Biochemist: The target is the flagellar protein FliT from Aeromonas, possibly one domain of it.
Target sequence: MATLALASLQQALTENYEQIESLLASKSYDIALVSMDYRQSLIERLLLLVENDPTLKQDAILLATVLSRQEESMKKVASDHHQVIFKKLSSIGLASKAKQIYSVNSKEF
Starting nanobody sequence: QVQLQESGGGLVQPGGSLRLSCAASGSISSITMIGWYRQPPGKQREWVATITSNGKLYYADSVKGRFAISRDNAKNTVYLQMNDLKPEDTAVYYCNAMSSDSSSWGQGTQVTVSS

Predicted complex (target, then binder):
């Protein structure tokens, strides 16, 4: 059950990343920001899964590394609106949510 | 968890119109947005239009003024009205639903604009 939920979230996060990069590349920034709000909801669900099932910690570390790389790639794809995208990532907690995943796991590593 | 079924594609002449439908079923509670995407021959899939759960509408620049997205909540169906179709609109059109914990794609419907 928890493993299937994690796999579903991982798939949704991957598709979300690909959609955001496509939107940024086409400079569709308003909808890209909406898609980033959706990404935050997926990350919040991930944090709840890990809090409720500590056996997912190792998988969560691996996924958090992937999410961090995706955020860096999205920043590189952004153009005239890089600061708007960066502010949105900070304010809706994408980087903060990923840091929470790292912090929970790094205290044990 | 959400199942999506597209319909309404076909062959149409330049300047013509088509209406695509995306019927949603299954676990539809928490859908945050539904969008249309298309994949032209030999190209990557690209975004076309989105309707959010609060009714906001978004369009790619290439379709503004020609395409209209709408929703019929009683039928759990989202529509894409495509007017003034051009050969560059030729693509497989996909519907995508995003919820708080997953996303779902339909299988696609072919739209061909050719004289």
The structures are computed models, and every statement about binding rests on a predicted interface score, not on a measurement.

Biochemist: Counting residues straight along each chain, take M33T+N96R, one mutation in CDR1 and one in CDR3. How does this mutant compare with the starting nanobody, which is the current lead?

Structural biologist: It is expected to be a weaker binder, so the lead stays unchanged. M33T shortens an oily side chain and adds a hydroxyl; N96R brings in length and positive charge. Neither the lead nor the mutant is placed reliably on FliT, so there are no trustworthy contacts to explain the result.

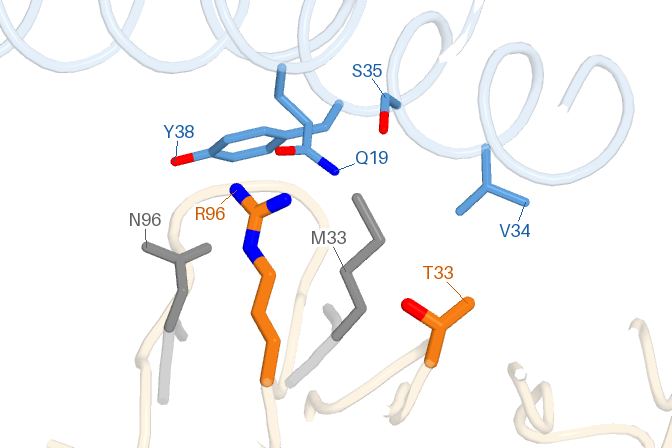
Close-up of M33T and N96R near target residues Q19, V34, S35 and Y38, with old side chains gray, new ones orange and the target's residues blue. These views use one predicted model apiece and draw its polar contacts as dashes; the text follows the consensus of the predictions, so the two can differ.

Biochemist: What about M33R+S102G, again pairing CDR1 with CDR3?

Structural biologist: This mutant is predicted to bind more weakly than the current lead, which is kept. M33R swaps an oily side chain for a charged one, and S102G removes a small polar side chain. The binder's position is again uncertain before and after, so the model cannot say which change matters or why.

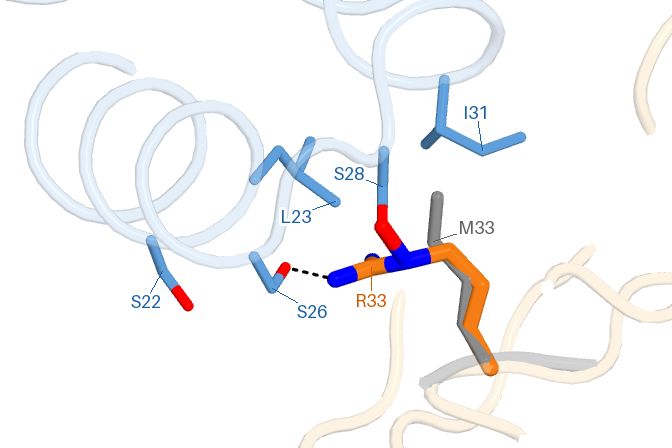
Close-up of M33R, with the old binder laid onto the new pose, near target residues S22, L23, S26, S28 and I31.

Biochemist: Next is I34M+M98Q. The first mutation exchanges one oily CDR1 residue for another, and the second puts a polar amide in CDR3. Where does it land?

Structural biologist: A weaker binder than the current lead, by prediction, so neither mutation is carried forward. Without a dependable model of either complex, the contacts offer no reason. The pair also leaves open whether I34M, M98Q or both are responsible.

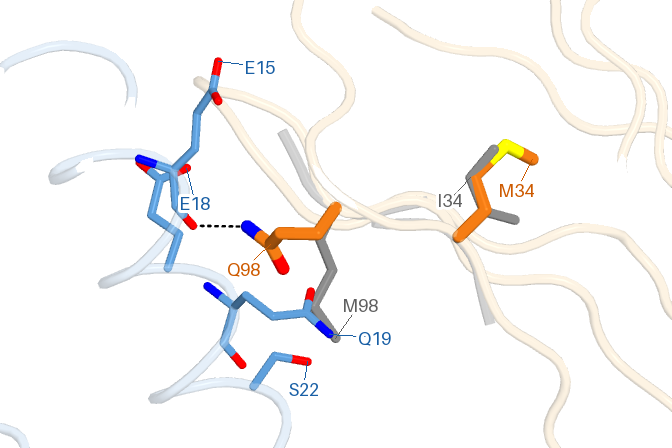
Close-up of I34M and M98Q, with the old binder laid onto the new pose, near target residues E15, E18, Q19 and S22.

Biochemist: Now M98Q appears with a different partner, S103N, also in CDR3. How does M98Q+S103N do?

Structural biologist: It is predicted to bind far more tightly than the starting nanobody, and it becomes the current lead. The binder now has a confident position. Its Q98 hydrogen-bonds to the target's Q19 and S35, including the backbone of S35, while N103 hydrogen-bonds to Q19 and packs against Y38. A likely reason is that two amide side chains suit this polar patch of FliT. The pair was tried together, so neither mutation earns the credit alone.

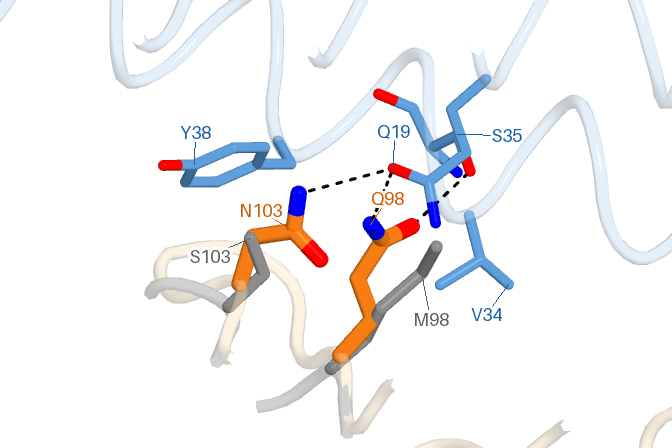
Close-up of M98Q and S103N, with the old binder laid onto the new pose, near target residues Q19, V34, S35 and Y38.

Biochemist: In that lead, T32 in CDR1 packs on the target's V34, and Y58 in CDR2 packs on D30 and I31 and hydrogen-bonds to D30. What does T32V+Y58D do?

Structural biologist: The mutant is expected to be a weaker binder, and the lead holds. V32 has only a marginal contact with V34. D58 gives up the contacts with D30 and I31 for a hydrogen bond to S28, and the binder's W47 also loses its packing on I31. Placing an acidic side chain near the target's acidic D30 probably doesn't help, though T32V changed at the same time.

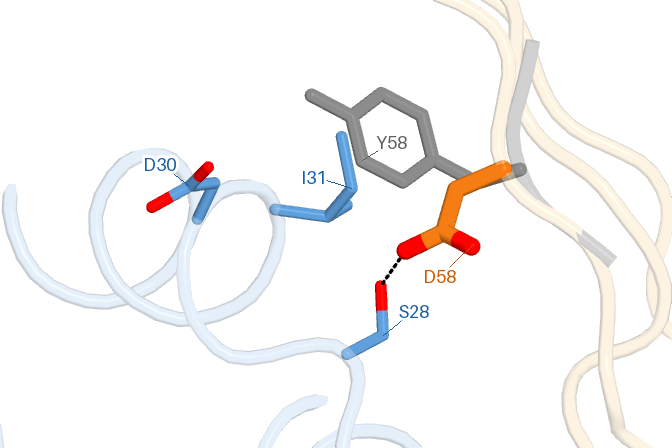
Close-up of Y58D near target residues S28, D30 and I31.

Biochemist: Keep T32V but pair it with S99A in CDR3. Is T32V+S99A any different?

Structural biologist: Yes, it is predicted to bind more tightly than the current lead, and both mutations are carried forward. The binder shifts on the target. V32 now packs on Y38, as do M33 and Q98, and the backbone of A99 hydrogen-bonds to Y38, where S99 had only slight contact. Y58 gains packing on V34, while W47 loses contacts with S22 and S26. The small, oily side chains may suit the surface around aromatic Y38, but the two effects can't be separated.

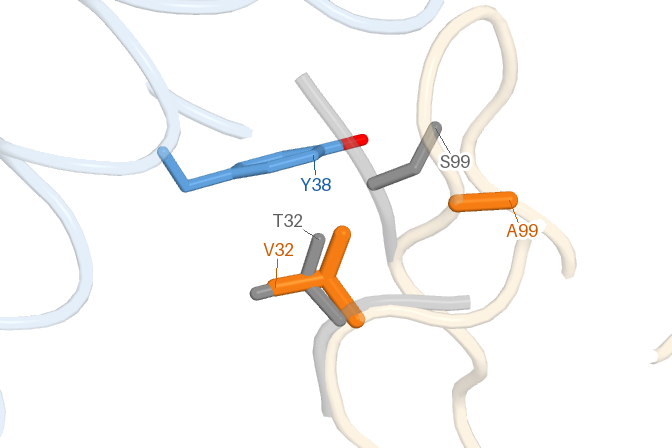
Close-up of T32V and S99A, with the old binder laid onto the new pose, near target residue Y38.

Biochemist: Two CDR2 positions come next. N54D adds a negative charge, and Y58F removes a hydroxyl. How does N54D+Y58F rank?

Structural biologist: About level with the current lead, so the lead is retained. Residue 54 has no steady contact with FliT in either form. F58 packs on D30, I31 and V34 just as Y58 did. That fits a contact made mainly by the aromatic ring, though opposing effects from the two mutations could also cancel.

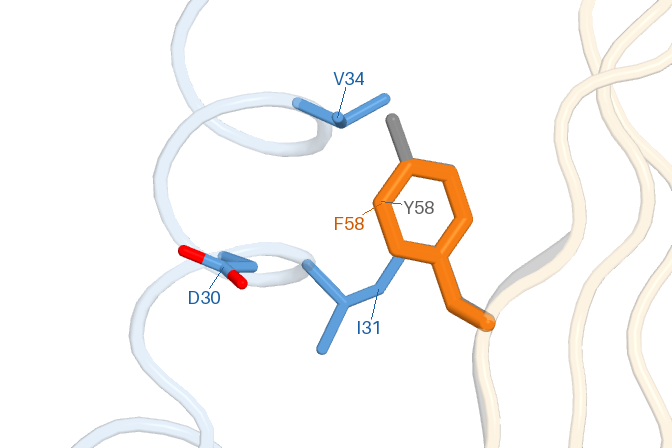
Close-up of Y58F near target residues D30, I31 and V34.

Biochemist: What if position 58 becomes positively charged and position 103 oily, as in Y58R+N103L?

Structural biologist: That mutant is predicted to bind more weakly, and the current lead remains. R58 forms a salt bridge with the target's D30 but no longer packs on V34. L103 loses N103's hydrogen bond to Q19 and its packing on A12 and E15, packing on Q19 and Y38 instead. The binder also shifts, and V32 and M33 lose Y38. One plausible reading is that the new charge pair doesn't repay the lost packing and polar contact.

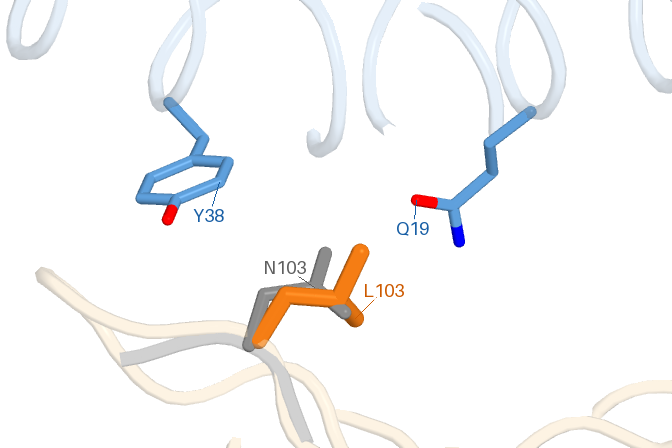
Close-up of N103L, with the old binder laid onto the new pose, near target residues Q19 and Y38.

Biochemist: T52F+S100Y puts large aromatics in CDR2 and CDR3. In the lead, T52 hardly contacts V34, while S100 packs on R45 and its backbone hydrogen-bonds to R45. What follows?

Structural biologist: A much weaker binder is expected, so both mutations are dropped. The model no longer places the nanobody reliably, and the contacts at both positions can't be traced. The added bulk may be hard to accommodate, but the pair doesn't show at which site.

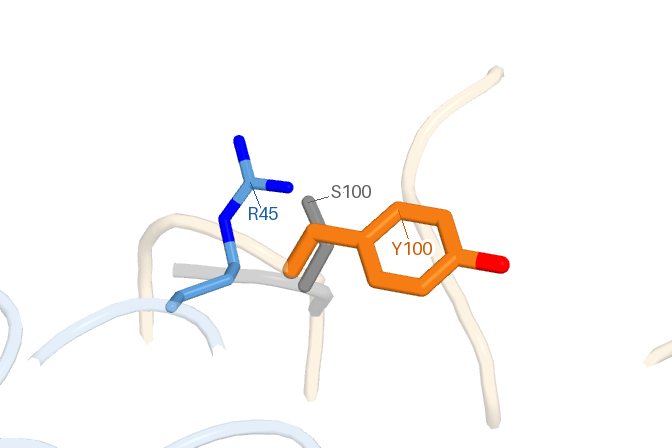
Close-up of S100Y, with the variant laid onto the earlier design's pose, near target residue R45.

Biochemist: N54D returns, this time with N103S, which restores the starting residue at 103. How does N54D+N103S compare?

Structural biologist: It is predicted to bind more tightly and becomes the current lead. Residue 54 still has no steady contact. N103 packed on A12 and E15 and hydrogen-bonded to Q19; S103 packs on A12 and hydrogen-bonds to E15. Other contacts disappear, including those from N96 to Q19 and from the D101 backbone to S8. The contact list therefore doesn't account for the gain, although a shorter polar side chain may simply fit better at 103.

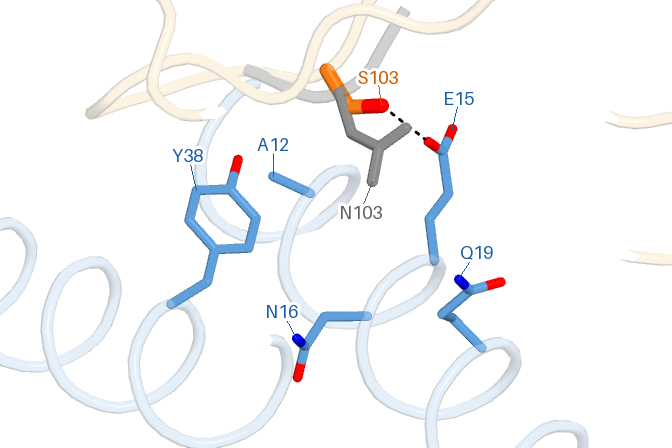
Close-up of N103S near target residues A12, E15, N16, Q19 and Y38.

Biochemist: Now Q98Y+S102N, both in CDR3. Q98 packs on Y38, and the backbone of S102 hydrogen-bonds to Y38. What changes?

Structural biologist: The prediction falls sharply, to a much weaker binder than the current lead, which stays. Y98 packs on both Q19 and Y38, and N102 keeps its backbone hydrogen bond. Elsewhere, S103 loses its packing on A12 and W105 its hydrogen bond to E15. The larger side chains may disturb these neighbors, but the blame can't be divided between them.

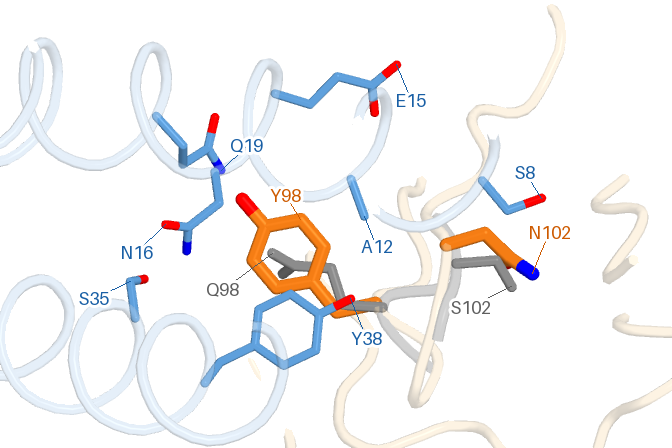
Close-up of Q98Y and S102N near target residues S8, A12, E15, N16, Q19, S35 and Y38.

Biochemist: M33Y+Y58F moves a tyrosine hydroxyl into CDR1 and takes one out of CDR2. Where does that leave binding?

Structural biologist: Much weaker than the current lead, according to the model, so neither mutation is kept. Y33 still packs on V34 and Y38 and adds a hydrogen bond to S35. F58 keeps all of Y58's packing. The one recorded loss is Y37's packing on Q19, which seems too little to explain so large a drop.

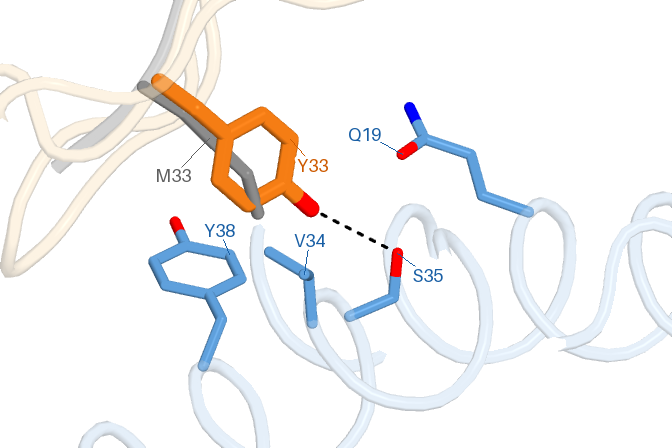
Close-up of M33Y near target residues Q19, V34, S35 and Y38.

Biochemist: Y58F comes up again, now with S102T, which adds a methyl group in CDR3. How does Y58F+S102T fare?

Structural biologist: It is expected to be a weaker binder, leaving the current lead in place. F58 packs on the same three residues, D30, I31 and V34, and the backbone of T102 still hydrogen-bonds to Y38. W47 even gains packing on S28. These contacts give no reason for the loss.

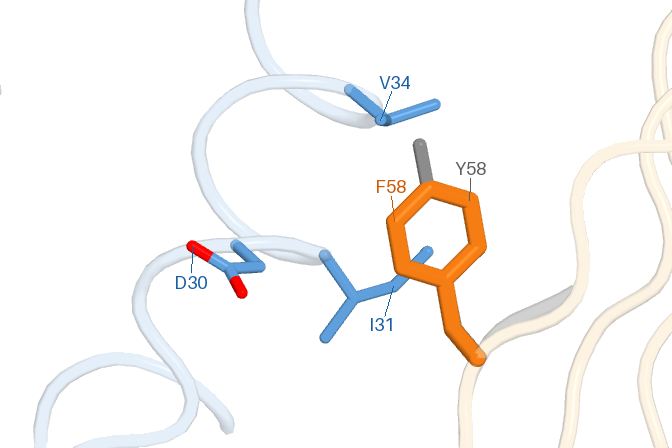
Close-up of Y58F near target residues D30, I31 and V34.

Biochemist: Y58K+A99S offers a lysine to D30 and puts serine back at position 99. What is the result?

Structural biologist: This mutant is predicted to bind far more weakly, and the lead is unchanged. K58 does form a salt bridge with D30, but it keeps packing only on I31. S99 loses the backbone hydrogen bond to Y38, and with the binder shifted, V32, M33 and S102 lose contacts with Y38 too. Weaker contact with that aromatic residue is a reasonable suspect, though either mutation could have caused the shift.

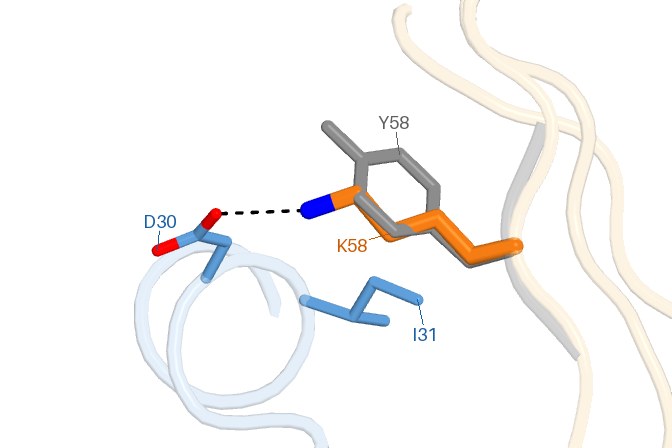
Close-up of Y58K, with the old binder laid onto the new pose, near target residues D30 and I31.

Biochemist: T50 in CDR2 packs on I31, and S103 packs on A12 and hydrogen-bonds to E15. What happens with T50R+S103W?

Structural biologist: Predicted binding becomes much weaker, and the current lead survives. The nanobody loses its reliable position, so neither new side chain has contacts that can be read. Both replacements are far larger than the originals, and crowding is a possible cause, but the two sites can't be told apart.

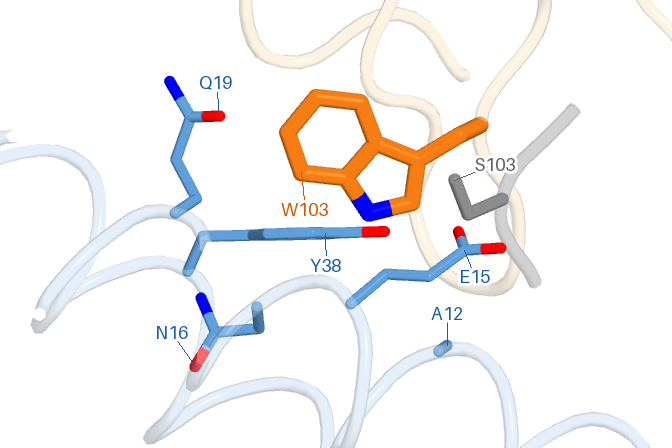
Close-up of S103W near target residues A12, E15, N16, Q19 and Y38.

Biochemist: A99F+S102M enlarges two neighboring parts of CDR3 whose backbones hydrogen-bond to Y38. Does the mutant keep those bonds, and how does it rank?

Structural biologist: It ranks as a weaker binder in the predictions, so the lead is not replaced. Both backbone hydrogen bonds to Y38 remain, but S103 no longer packs on A12. The extra bulk may push on that contact, and either mutation could be the source.

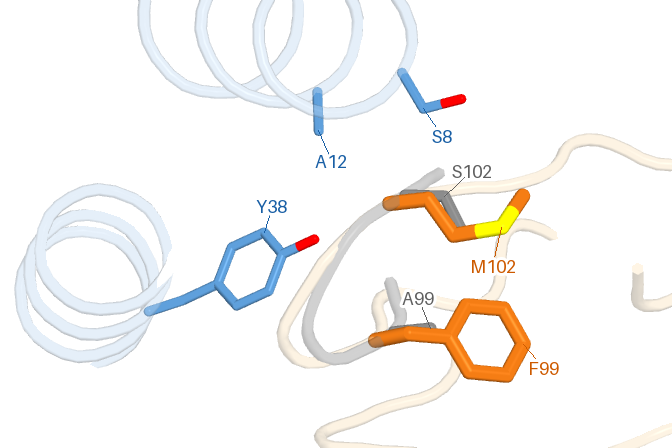
Close-up of A99F and S102M near target residues S8, A12 and Y38.

Biochemist: Which design is the overall best, then?

Structural biologist: The lead set by N54D+N103S. Relative to the start it carries T32V, N54D, M98Q and S99A, with serine at 103 as in the original, and it is predicted to bind far more tightly than the starting nanobody.
Final design sequence: QVQLQESGGGLVQPGGSLRLSCAASGSISSIVMIGWYRQPPGKQREWVATITSDGKLYYADSVKGRFAISRDNAKNTVYLQMNDLKPEDTAVYYCNAQASDSSSWGQGTQVTVSS

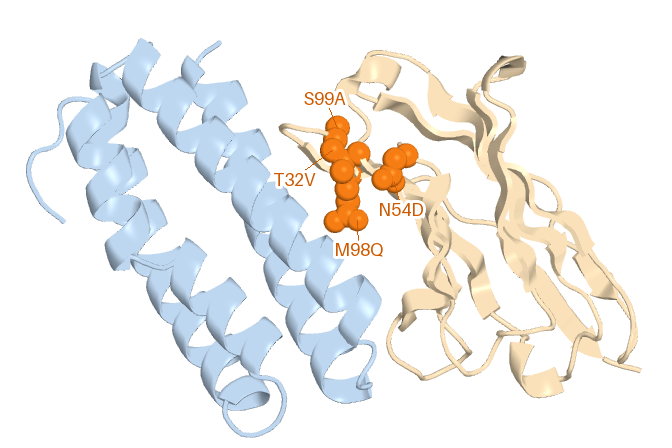
The whole final complex, with the target pale blue, the binder pale orange and the side chains that differ from the start shown as orange spheres.

Biochemist: What does this target want from a binder?

Structural biologist: The predictions favor a close fit around FliT's Y38. In the best design, V32, M33 and Q98 pack there, and the backbones of A99 and S102 hydrogen-bond to it. They favor a small side chain at 99, since serine and phenylalanine both came with losses, and serine at 102, where every replacement sat in a weaker pair. Methionine is the safest choice at 33. Glutamine at 98 looks useful but depends on its partners: it failed beside I34M and succeeded beside S103N.

Biochemist: And the rest of the surface?

Structural biologist: An aromatic residue at 58 suits D30, I31 and V34. Aspartate, arginine and lysine there all came with weaker predictions, even when a salt bridge to D30 formed. Phenylalanine keeps the packing, but its results are mixed, so tyrosine is the safer choice. Nearby, W47 packs on L23 and I31, and T50 on I31. At 103, a small polar side chain facing A12 and E15 is favored, with serine in the best design and leucine and tryptophan both in weaker pairs. Y37 and W105 add hydrogen bonds to Q19 and E15, and D101 packs on the oppositely charged R45. The main things to avoid are bulk in CDR3 and trading aromatic packing for charge at 58. Because the mutations came in pairs, these are leanings to test one at a time.